# Nanobody design against a bacterial N-acetyltransferase domain-containing protein

Target, an N-acetyltransferase domain-containing protein: MTFWTAWDGDALLGCGALKSLGADHGEIKSMRTARAHLRKGVPQAVLTVLLNEAERRGYARINLETGSSPAFLPAHALYARNGFARCGPFGDYLPNAFSVFMSKALPVRPAW

Starting nanobody, numbered sequentially along the chain: EVQLVESGGGLVQAGGSLRLSCVASGIDVEKNSLAWYRQPPGNERDWVATILQKYTFYADSVKGRFTVSRDNAKNTLYLQMNSLEPEDTATYYCWDSNSQIWGQGTLVTVSS

Modelled complex:
């Protein structure tokens, strides 16, 4: 599992992680933005870097789990405008009322 | 045509420092997501650090020791590597996410 921390100089702005699920699948985990830096484009920047790496790894699909409460509506919107759509649980996840699962297909590059 | 040319690699003792450079042509380092990767001998290419606009991103293993930066006037990406350890021994590559182009790499060897 690879962790990304986003910085502006010595200031930690946010983070995210990318985990292999095997069989050309990845999972985005641990997406967070520091409270003082909300609305500064940090979540989009982290997501862009994670998606670029997922594409470089040759993943065919990338999944995530996020919260279901209204506090997570901005995250849902971010993921949706980046091509994620709702899906069922994946990997070892079970359905539950506190989680939303989303998935995005990635372009498959020729091997090399 | 996009071209990335790395330099600055060499042999250094553990605890030492090196600064790598990546001179870009055909892209604008200010606008693109640019990254450093490394490939240890006999291993896969691993992500090290990324710069996107004002944001910098680091792998956990290098945060606090490595600093990615750029000089927009010289269209050059840098990696300052401090407190080097033998595990940092690798060929270091510059990568542009938009074009998916790699540089040729520059070898860093850290002796114990």
């Amino acid at each position: 599992m690879t962790f990304w921390t986003a910085w502006d100089g010595d200031a930690l702005l946010g983070c995210g992680a990318l985990k292999s699920l095997g069989a050309d699948h990845g999972e985005i985990k641990s997406m967070r933005t520091a409270r003082a830096h909300l609305r500064k484009g940090v979540p989009q920047a982290v997501l862009t870097v994670l998606l670029n790496e997922a594409e470089r790894r040759g993943y065919a699909r990338i999944n995530l789990e996020t919260g279901s409460s209204p506090a997570f509506l901005p995250a849902h919107a971010l993921y949706a405008r980046n091509g994620f759509a709702r899906c069922g649980p994946f990997g070892d996840y079970l359905p539950n009322a506190f989680s939303v699962f989303m998935s995005k297909a990635l372009p498959v590059r020729p091997a090399w | 045509e996009v071209q990335l040319v790395e330099s600055g690699g060499g042999l250094v003792q553990a605890g030492g420092s090196l600064r790598l450079s990546c001179v870009a042509s055909g892209i604008d380092v200010e606008k693109n997501s640019l990254a450093w990767y490394r490939q240890p001998p006999g291993n896969e290419r691993d992500w090290v650090a990324t710069i996107l606009q004002k944001y910098t991103f680091y792998a956990d293993s290098v945060k606090g020791r490595f600093t990615v930066s750029r000089d927009n006037a010289k269209n050059t990406l840098y990696l300052q590597m401090n407190s080097l350890e033998p595990e940092d021994t690798a060929t270091y590559y510059c990568w542009d996410s938009n074009s998916q182009i790699w540089g040729q790499g520059t070898l860093v060897t850290v002796s114990s």

All structures and effects on binding described here came from computational prediction, and none was measured.

Design 1. The starting nanobody, the initial reference, received Ser33Arg in CDR1 and Phe57Tyr in CDR2. Ser33 had only grazed target Asn52, whereas Phe57 had packed against target Trp4, Ala6, Ala45, Val46 and Val49, between a strand and a helix. Predicted affinity was much lower, and the pair was discarded. No reliable pose emerged. A hydroxyl may have been unwelcome in that nonpolar site, or arginine too large at 33, but the effects could not be separated.

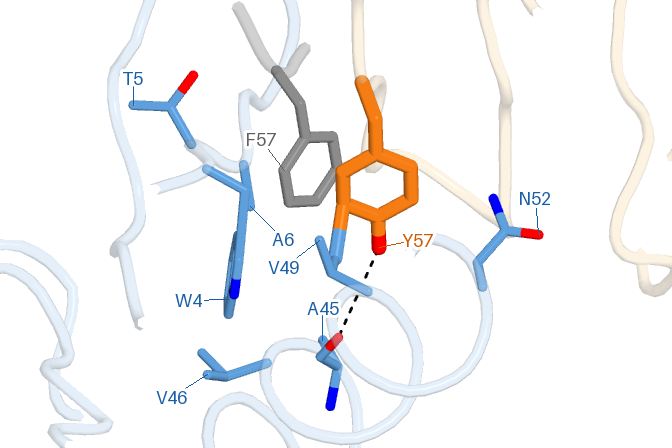
Phe57Tyr near target Trp4, Ala6, Ala45, Val46 and Val49, with the old side chain in gray, the new one in orange and target residues in blue. The close-ups each come from a single predicted structure, whose polar contacts are dashed; the description keeps to bonds found in a majority of the models.

Design 2. Tyr58Leu in CDR2 was combined with Ser97Leu in CDR3. Tyr58 had rested on target Trp7, and Ser97 had packed against and hydrogen-bonded to target Asn52. The modelled interaction got weaker, so the reference stayed. The complex was too uncertain to assign new contacts. Leucine offers neither an aromatic face nor a side-chain hydrogen bond, and either loss could have mattered.

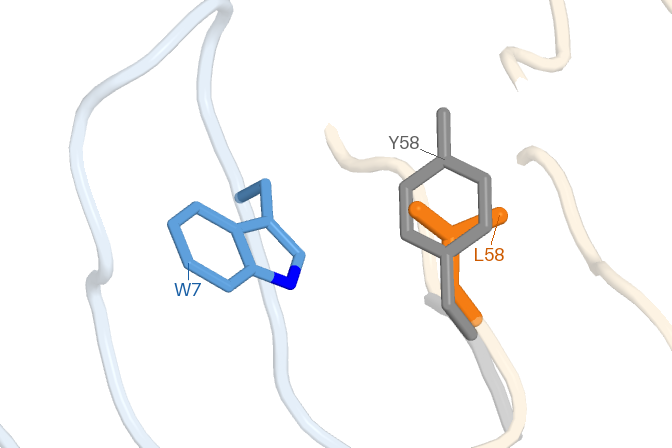
Tyr58Leu beside target Trp7.

Design 3. Ser99Asn changed a CDR3 residue that had no consistent contact with the target. The substitution was predicted to be neutral and was not kept. Asn99 made no consistent contact either, as might be expected when one small polar residue replaces another outside the interface.

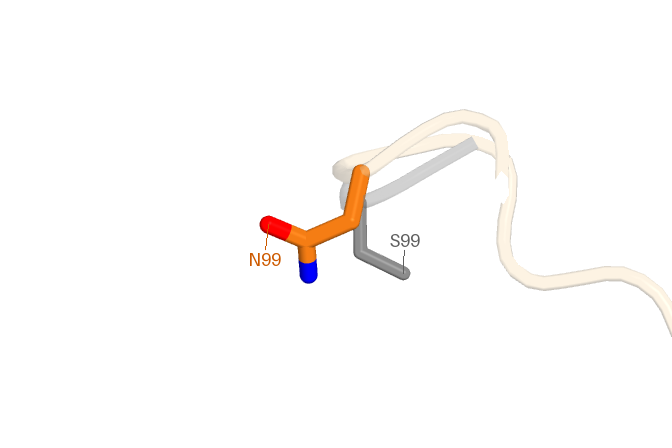
Ser99Asn, with no target residue near enough to be drawn.

Design 4. Tyr55Ser and Tyr58Phe both altered CDR2. Tyr55 had packed against target Leu13, Val42 and Ala45 and hydrogen-bonded to the backbone of target Lys40, while Tyr58 had lain against target Trp7. Together they were predicted to be strongly deleterious and were dropped. The nanobody could not be placed with confidence. Removing the ring at 55 from its hydrophobic patch seemed the likelier cause, although neither change was tested alone.

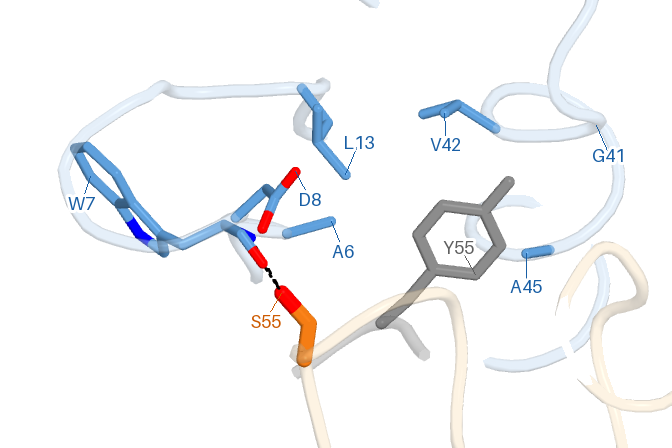
Tyr55Ser near target Leu13, Val42 and Ala45.

Design 5. Asp28Pro in CDR1 accompanied Tyr58Pro in CDR2. Asp28 had made no lasting target contact, and Tyr58 had packed on target Trp7. Predicted affinity was higher, and this design became the reference. Pro28 stayed out of contact, and Pro58 still packed on Trp7. Binder Phe57 also gained a contact with target Thr5, and binder Gln100 with target Glu55. Proline restricts the backbone and may have held a loop in a favorable shape, but the gain belonged to the pair.

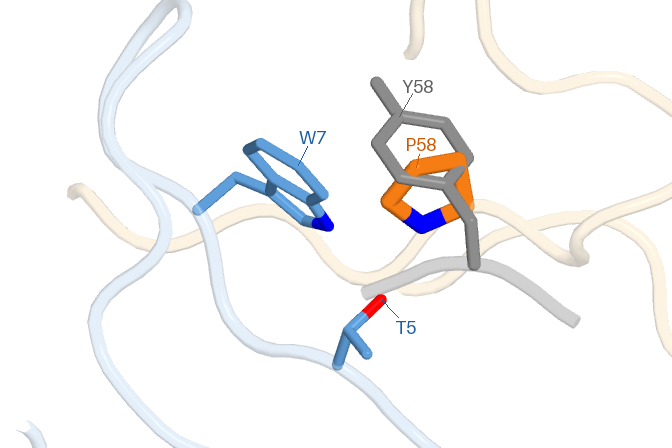
Tyr58Pro beside target Thr5 and Trp7.

Design 6. Tyr55Lys replaced the CDR2 ring that had covered target Leu13, Val42 and Ala45 and hydrogen-bonded to the target Lys40 backbone. The modelled interaction got much weaker, leaving design 5 as the reference. No dependable pose was found. A flexible, charged chain was probably a poor substitute for a flat ring on these aliphatic side chains.

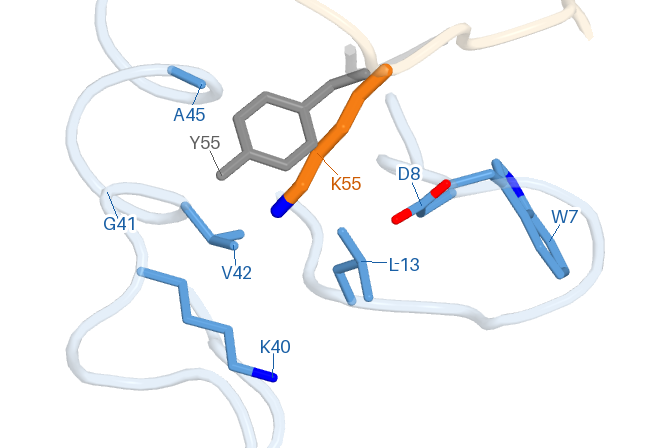
Tyr55Lys overlaid on the reference pose, near target Leu13, Lys40, Val42 and Ala45.

Design 7. Tyr55Arg exchanged the same tyrosine, with its hydrophobic packing and its bond to the target backbone, for arginine. This was predicted to be strongly deleterious and was set aside. The binding geometry was unresolved. Arginine has a planar, hydrogen-bonding end, but it is charged like lysine, which suggested that the patch needed a nonpolar partner.

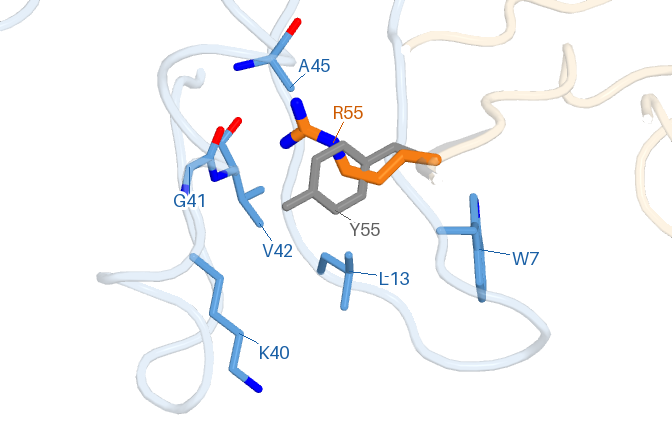
Tyr55Arg overlaid on the reference pose, near target Leu13, Lys40, Val42 and Ala45.

Design 8. Pro58Arg replaced the CDR2 proline that had packed on target Trp7. Predicted affinity was lower, and proline was retained. Arg58 still packed on Trp7, but binder Phe57 lost its contact with target Thr5, and binder Gln100 its contact with target Glu55. These were the contacts gained in design 5, suggesting that Pro58 helped to position the rest of the interface.

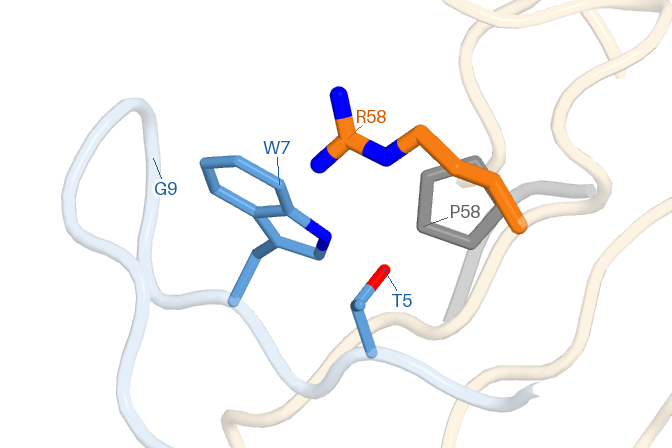
Pro58Arg near target Thr5, Trp7 and Gly9.

Design 9. Ser33Val altered the CDR1 serine that had lightly touched Val49 and Asn52 on the target helix. The modelled interaction became far weaker, and the reference was unchanged. No trustworthy pose remained. The faint original contacts did not explain so large an effect, though valine both removes a hydroxyl and adds a branch next to the backbone.

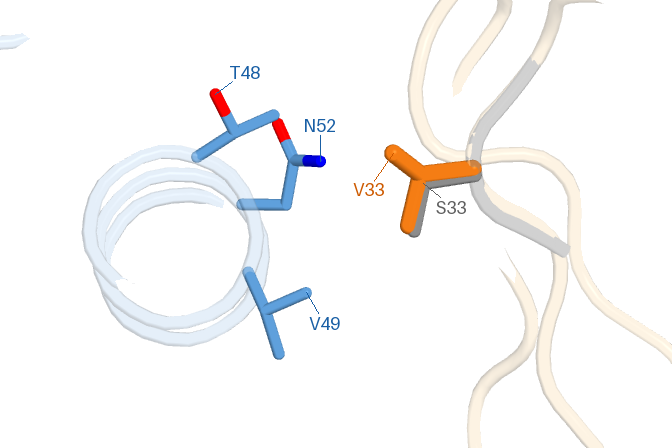
Ser33Val overlaid on the reference pose, near target Thr48, Val49 and Asn52.

Design 10. Thr56Trp and Phe57Leu changed neighboring CDR2 residues. Thr56 had formed a backbone-to-backbone hydrogen bond with target Trp7, and Phe57 had packed against target Trp4, Thr5, Ala6, Ala45, Val46 and Val49. Predicted affinity was far lower, so neither was carried forward. The placement of the nanobody was uncertain. A bulky tryptophan could have disturbed the backbone pairing, or leucine could have underfilled the phenylalanine site.

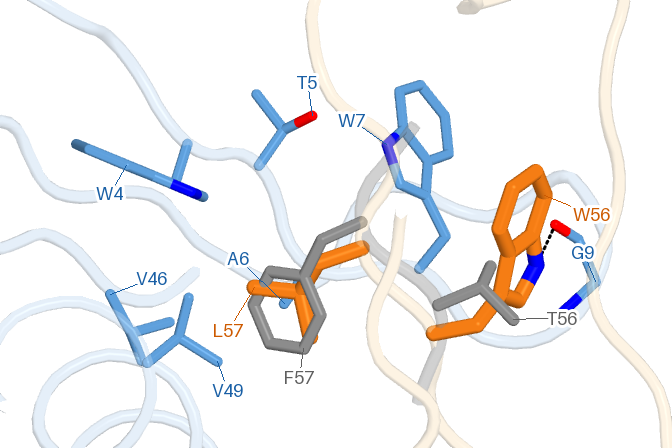
Thr56Trp and Phe57Leu near target Trp4, Ala6, Trp7, Val46 and Val49.

Design 11. Ser97Gly and Ile101Val both shortened CDR3 side chains. Ser97 had packed against and hydrogen-bonded to target Asn52, while Ile101 had no regular target contact. The combination was predicted to be highly deleterious and was abandoned. It gave no credible pose. Glycine removes the hydroxyl and loosens the backbone, making it the more plausible cause, but a structural role for Ile101 was not excluded.

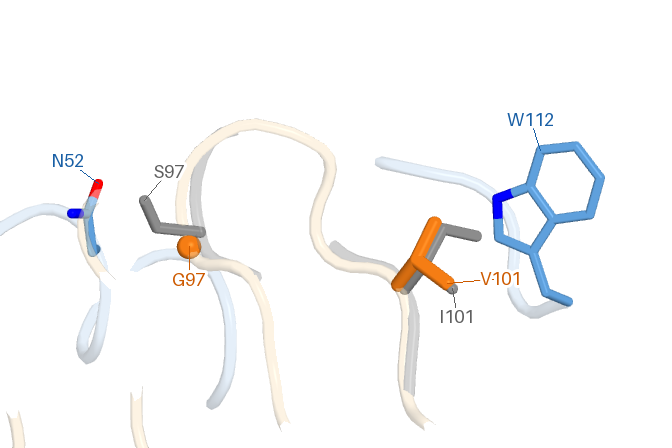
Ser97Gly and Ile101Val overlaid on the reference pose, with target Asn52 and Trp112.

Design 12. Gln100Tyr replaced the CDR3 glutamine that had lain against target Glu55 and Arg109. The modelled interaction got much weaker, and glutamine stayed. New contacts could not be read reliably. A large, rigid ring may have fitted between these charged residues less easily than a slender, flexible amide.

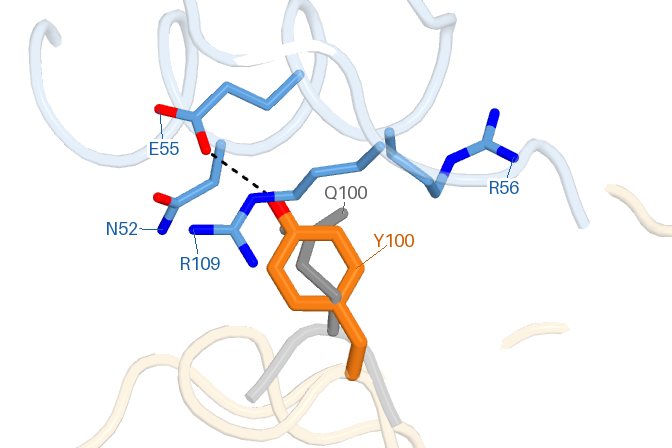
Gln100Tyr near target Asn52, Glu55, Arg56 and Arg109.

Design 13. Ser33Thr added a methyl group to the CDR1 residue that had brushed target Val49 and Asn52. Predicted affinity was much lower, and design 5 remained the reference. The complex had no well-defined pose. Threonine keeps a hydroxyl but shares the branched shape of valine, so crowding or a shift in local backbone preference could explain both results better than lost polarity could.

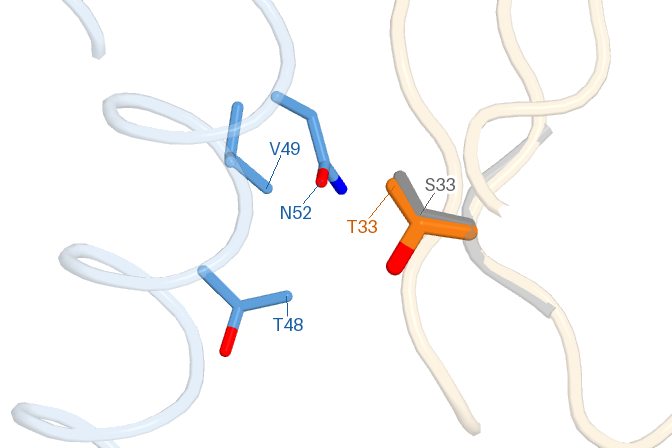
Ser33Thr overlaid on the reference pose, near target Thr48, Val49 and Asn52.

Design 14. Lys54Pro in CDR2 was paired with Gln100Glu in CDR3. Lys54 had made glancing contact with target Trp7 and Asp8, and Gln100 had packed against target Glu55 and Arg109. The pair was predicted to be strongly deleterious and was not adopted. No confident placement resulted. Glu100 might have been repelled by target Glu55, while Pro54 removed a positive charge near target Asp8 and might have distorted CDR2.

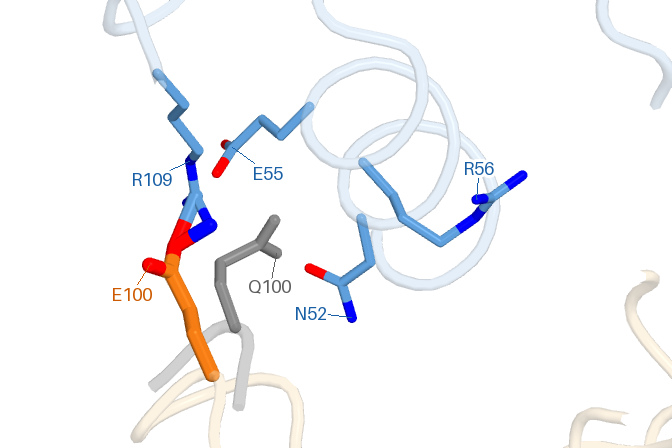
Gln100Glu near target Asn52, Glu55, Arg56 and Arg109.

Design 15. Tyr55Phe removed the hydroxyl from the CDR2 residue that had packed on target Leu13, Val42 and Ala45 and hydrogen-bonded to the target Lys40 backbone. The modelled interaction got stronger, making this the new reference. Phe55 kept the hydrophobic contacts without the hydrogen bond, and binder Trp47 picked up a contact with target Thr2. Alongside the serine, lysine and arginine variants, this suggested that the ring was what mattered. The hydrogen bond may not have repaid the cost of taking the hydroxyl out of water.

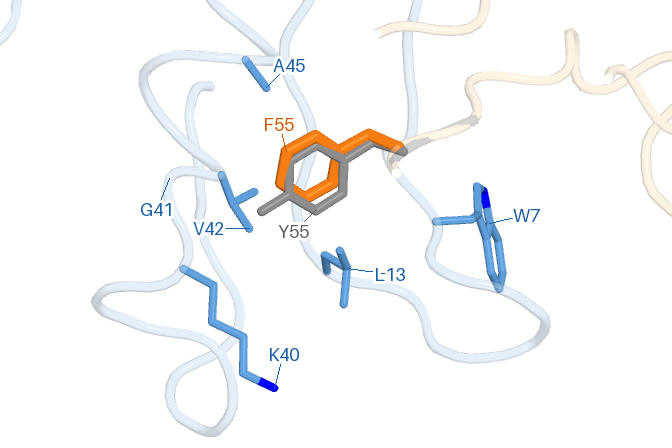
Tyr55Phe near target Leu13, Lys40, Val42 and Ala45.

Design 16. Pro58Leu put a branched aliphatic chain in place of the CDR2 proline resting on target Trp7. Predicted affinity was lower, so design 15 stood. Leu58 only skimmed target Thr5 and Trp7. Elsewhere, binder Trp47, Thr50 and Gln100 lost their packing on target Thr2, Val49 and Arg109, respectively. As with arginine, the effects spread beyond the site, pointing to the compact, constrained shape of proline more than to its hydrophobicity.

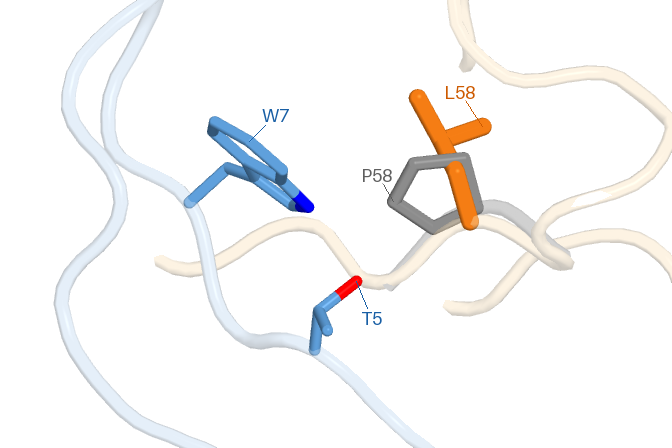
Pro58Leu beside target Thr5 and Trp7.

Design 17. Thr50Phe enlarged a CDR2 residue that had packed on target Val49. It was predicted to be beneficial and became the reference. Phe50 packed on target Trp4 as well as Val49, and hydrogen bonds appeared from binder Ser33 to target Asn52 and from binder Gln100 to target Glu55. Binder Trp47 lost its contact with target Thr2, and binder Phe57 its contact with target Trp4. The ring probably filled nonpolar space between strand and helix that threonine could not reach.

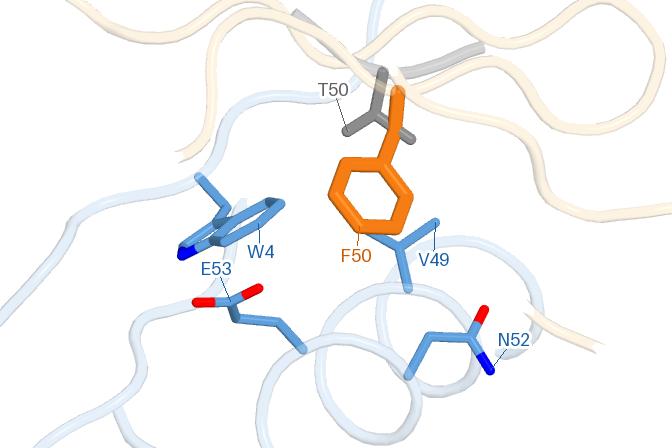
Thr50Phe near target Trp4, Val49, Asn52 and Glu53.

Design 17 was the best overall, carrying Asp28Pro, Thr50Phe, Tyr55Phe and Tyr58Pro. Its interface was confidently modelled, and its predicted affinity was much higher than that of the starting nanobody.

Final sequence: EVQLVESGGGLVQAGGSLRLSCVASGIPVEKNSLAWYRQPPGNERDWVAFILQKFTFPADSVKGRFTVSRDNAKNTLYLQMNSLEPEDTATYYCWDSNSQIWGQGTLVTVSS

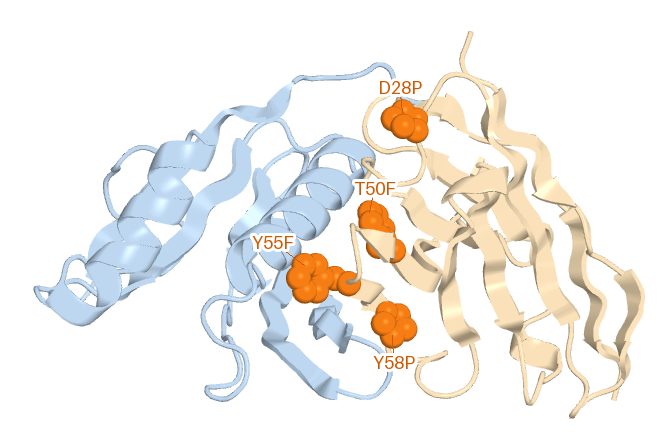
The final complex, with the target in pale blue, the nanobody in pale orange and the side chains that differ from the start as orange spheres.

The predictions favored a hydrophobic CDR2 laid across the target's strands and adjoining helix. Binder Phe50 covered target Trp4 and Val49, Phe55 covered Leu13, Val42 and Ala45, and Phe57 covered Ala6, Ala45, Val46 and Val49, with binder Leu52 packing on the same helix. Binder Thr56 paired with the backbone of target Trp7, and proline suited position 58 better than arginine or leucine did. The support for Thr56 and Phe57 was less direct, since they were only changed in pairs.

Farther along the helix, the predictions favored modest polar side chains: binder Ser33 and, less certainly, Ser97 at target Asn52, and binder Gln100 at target Glu55 and Arg109. Binder Tyr37, Trp95 and Trp102 packed on target Arg56, and binder Lys54 formed a salt bridge with target Asp8, although none of these was tested alone. The clearest things to avoid, by these predictions, were a positive charge at binder position 55, a branched side chain at 33 and a bulky ring such as tyrosine at 100.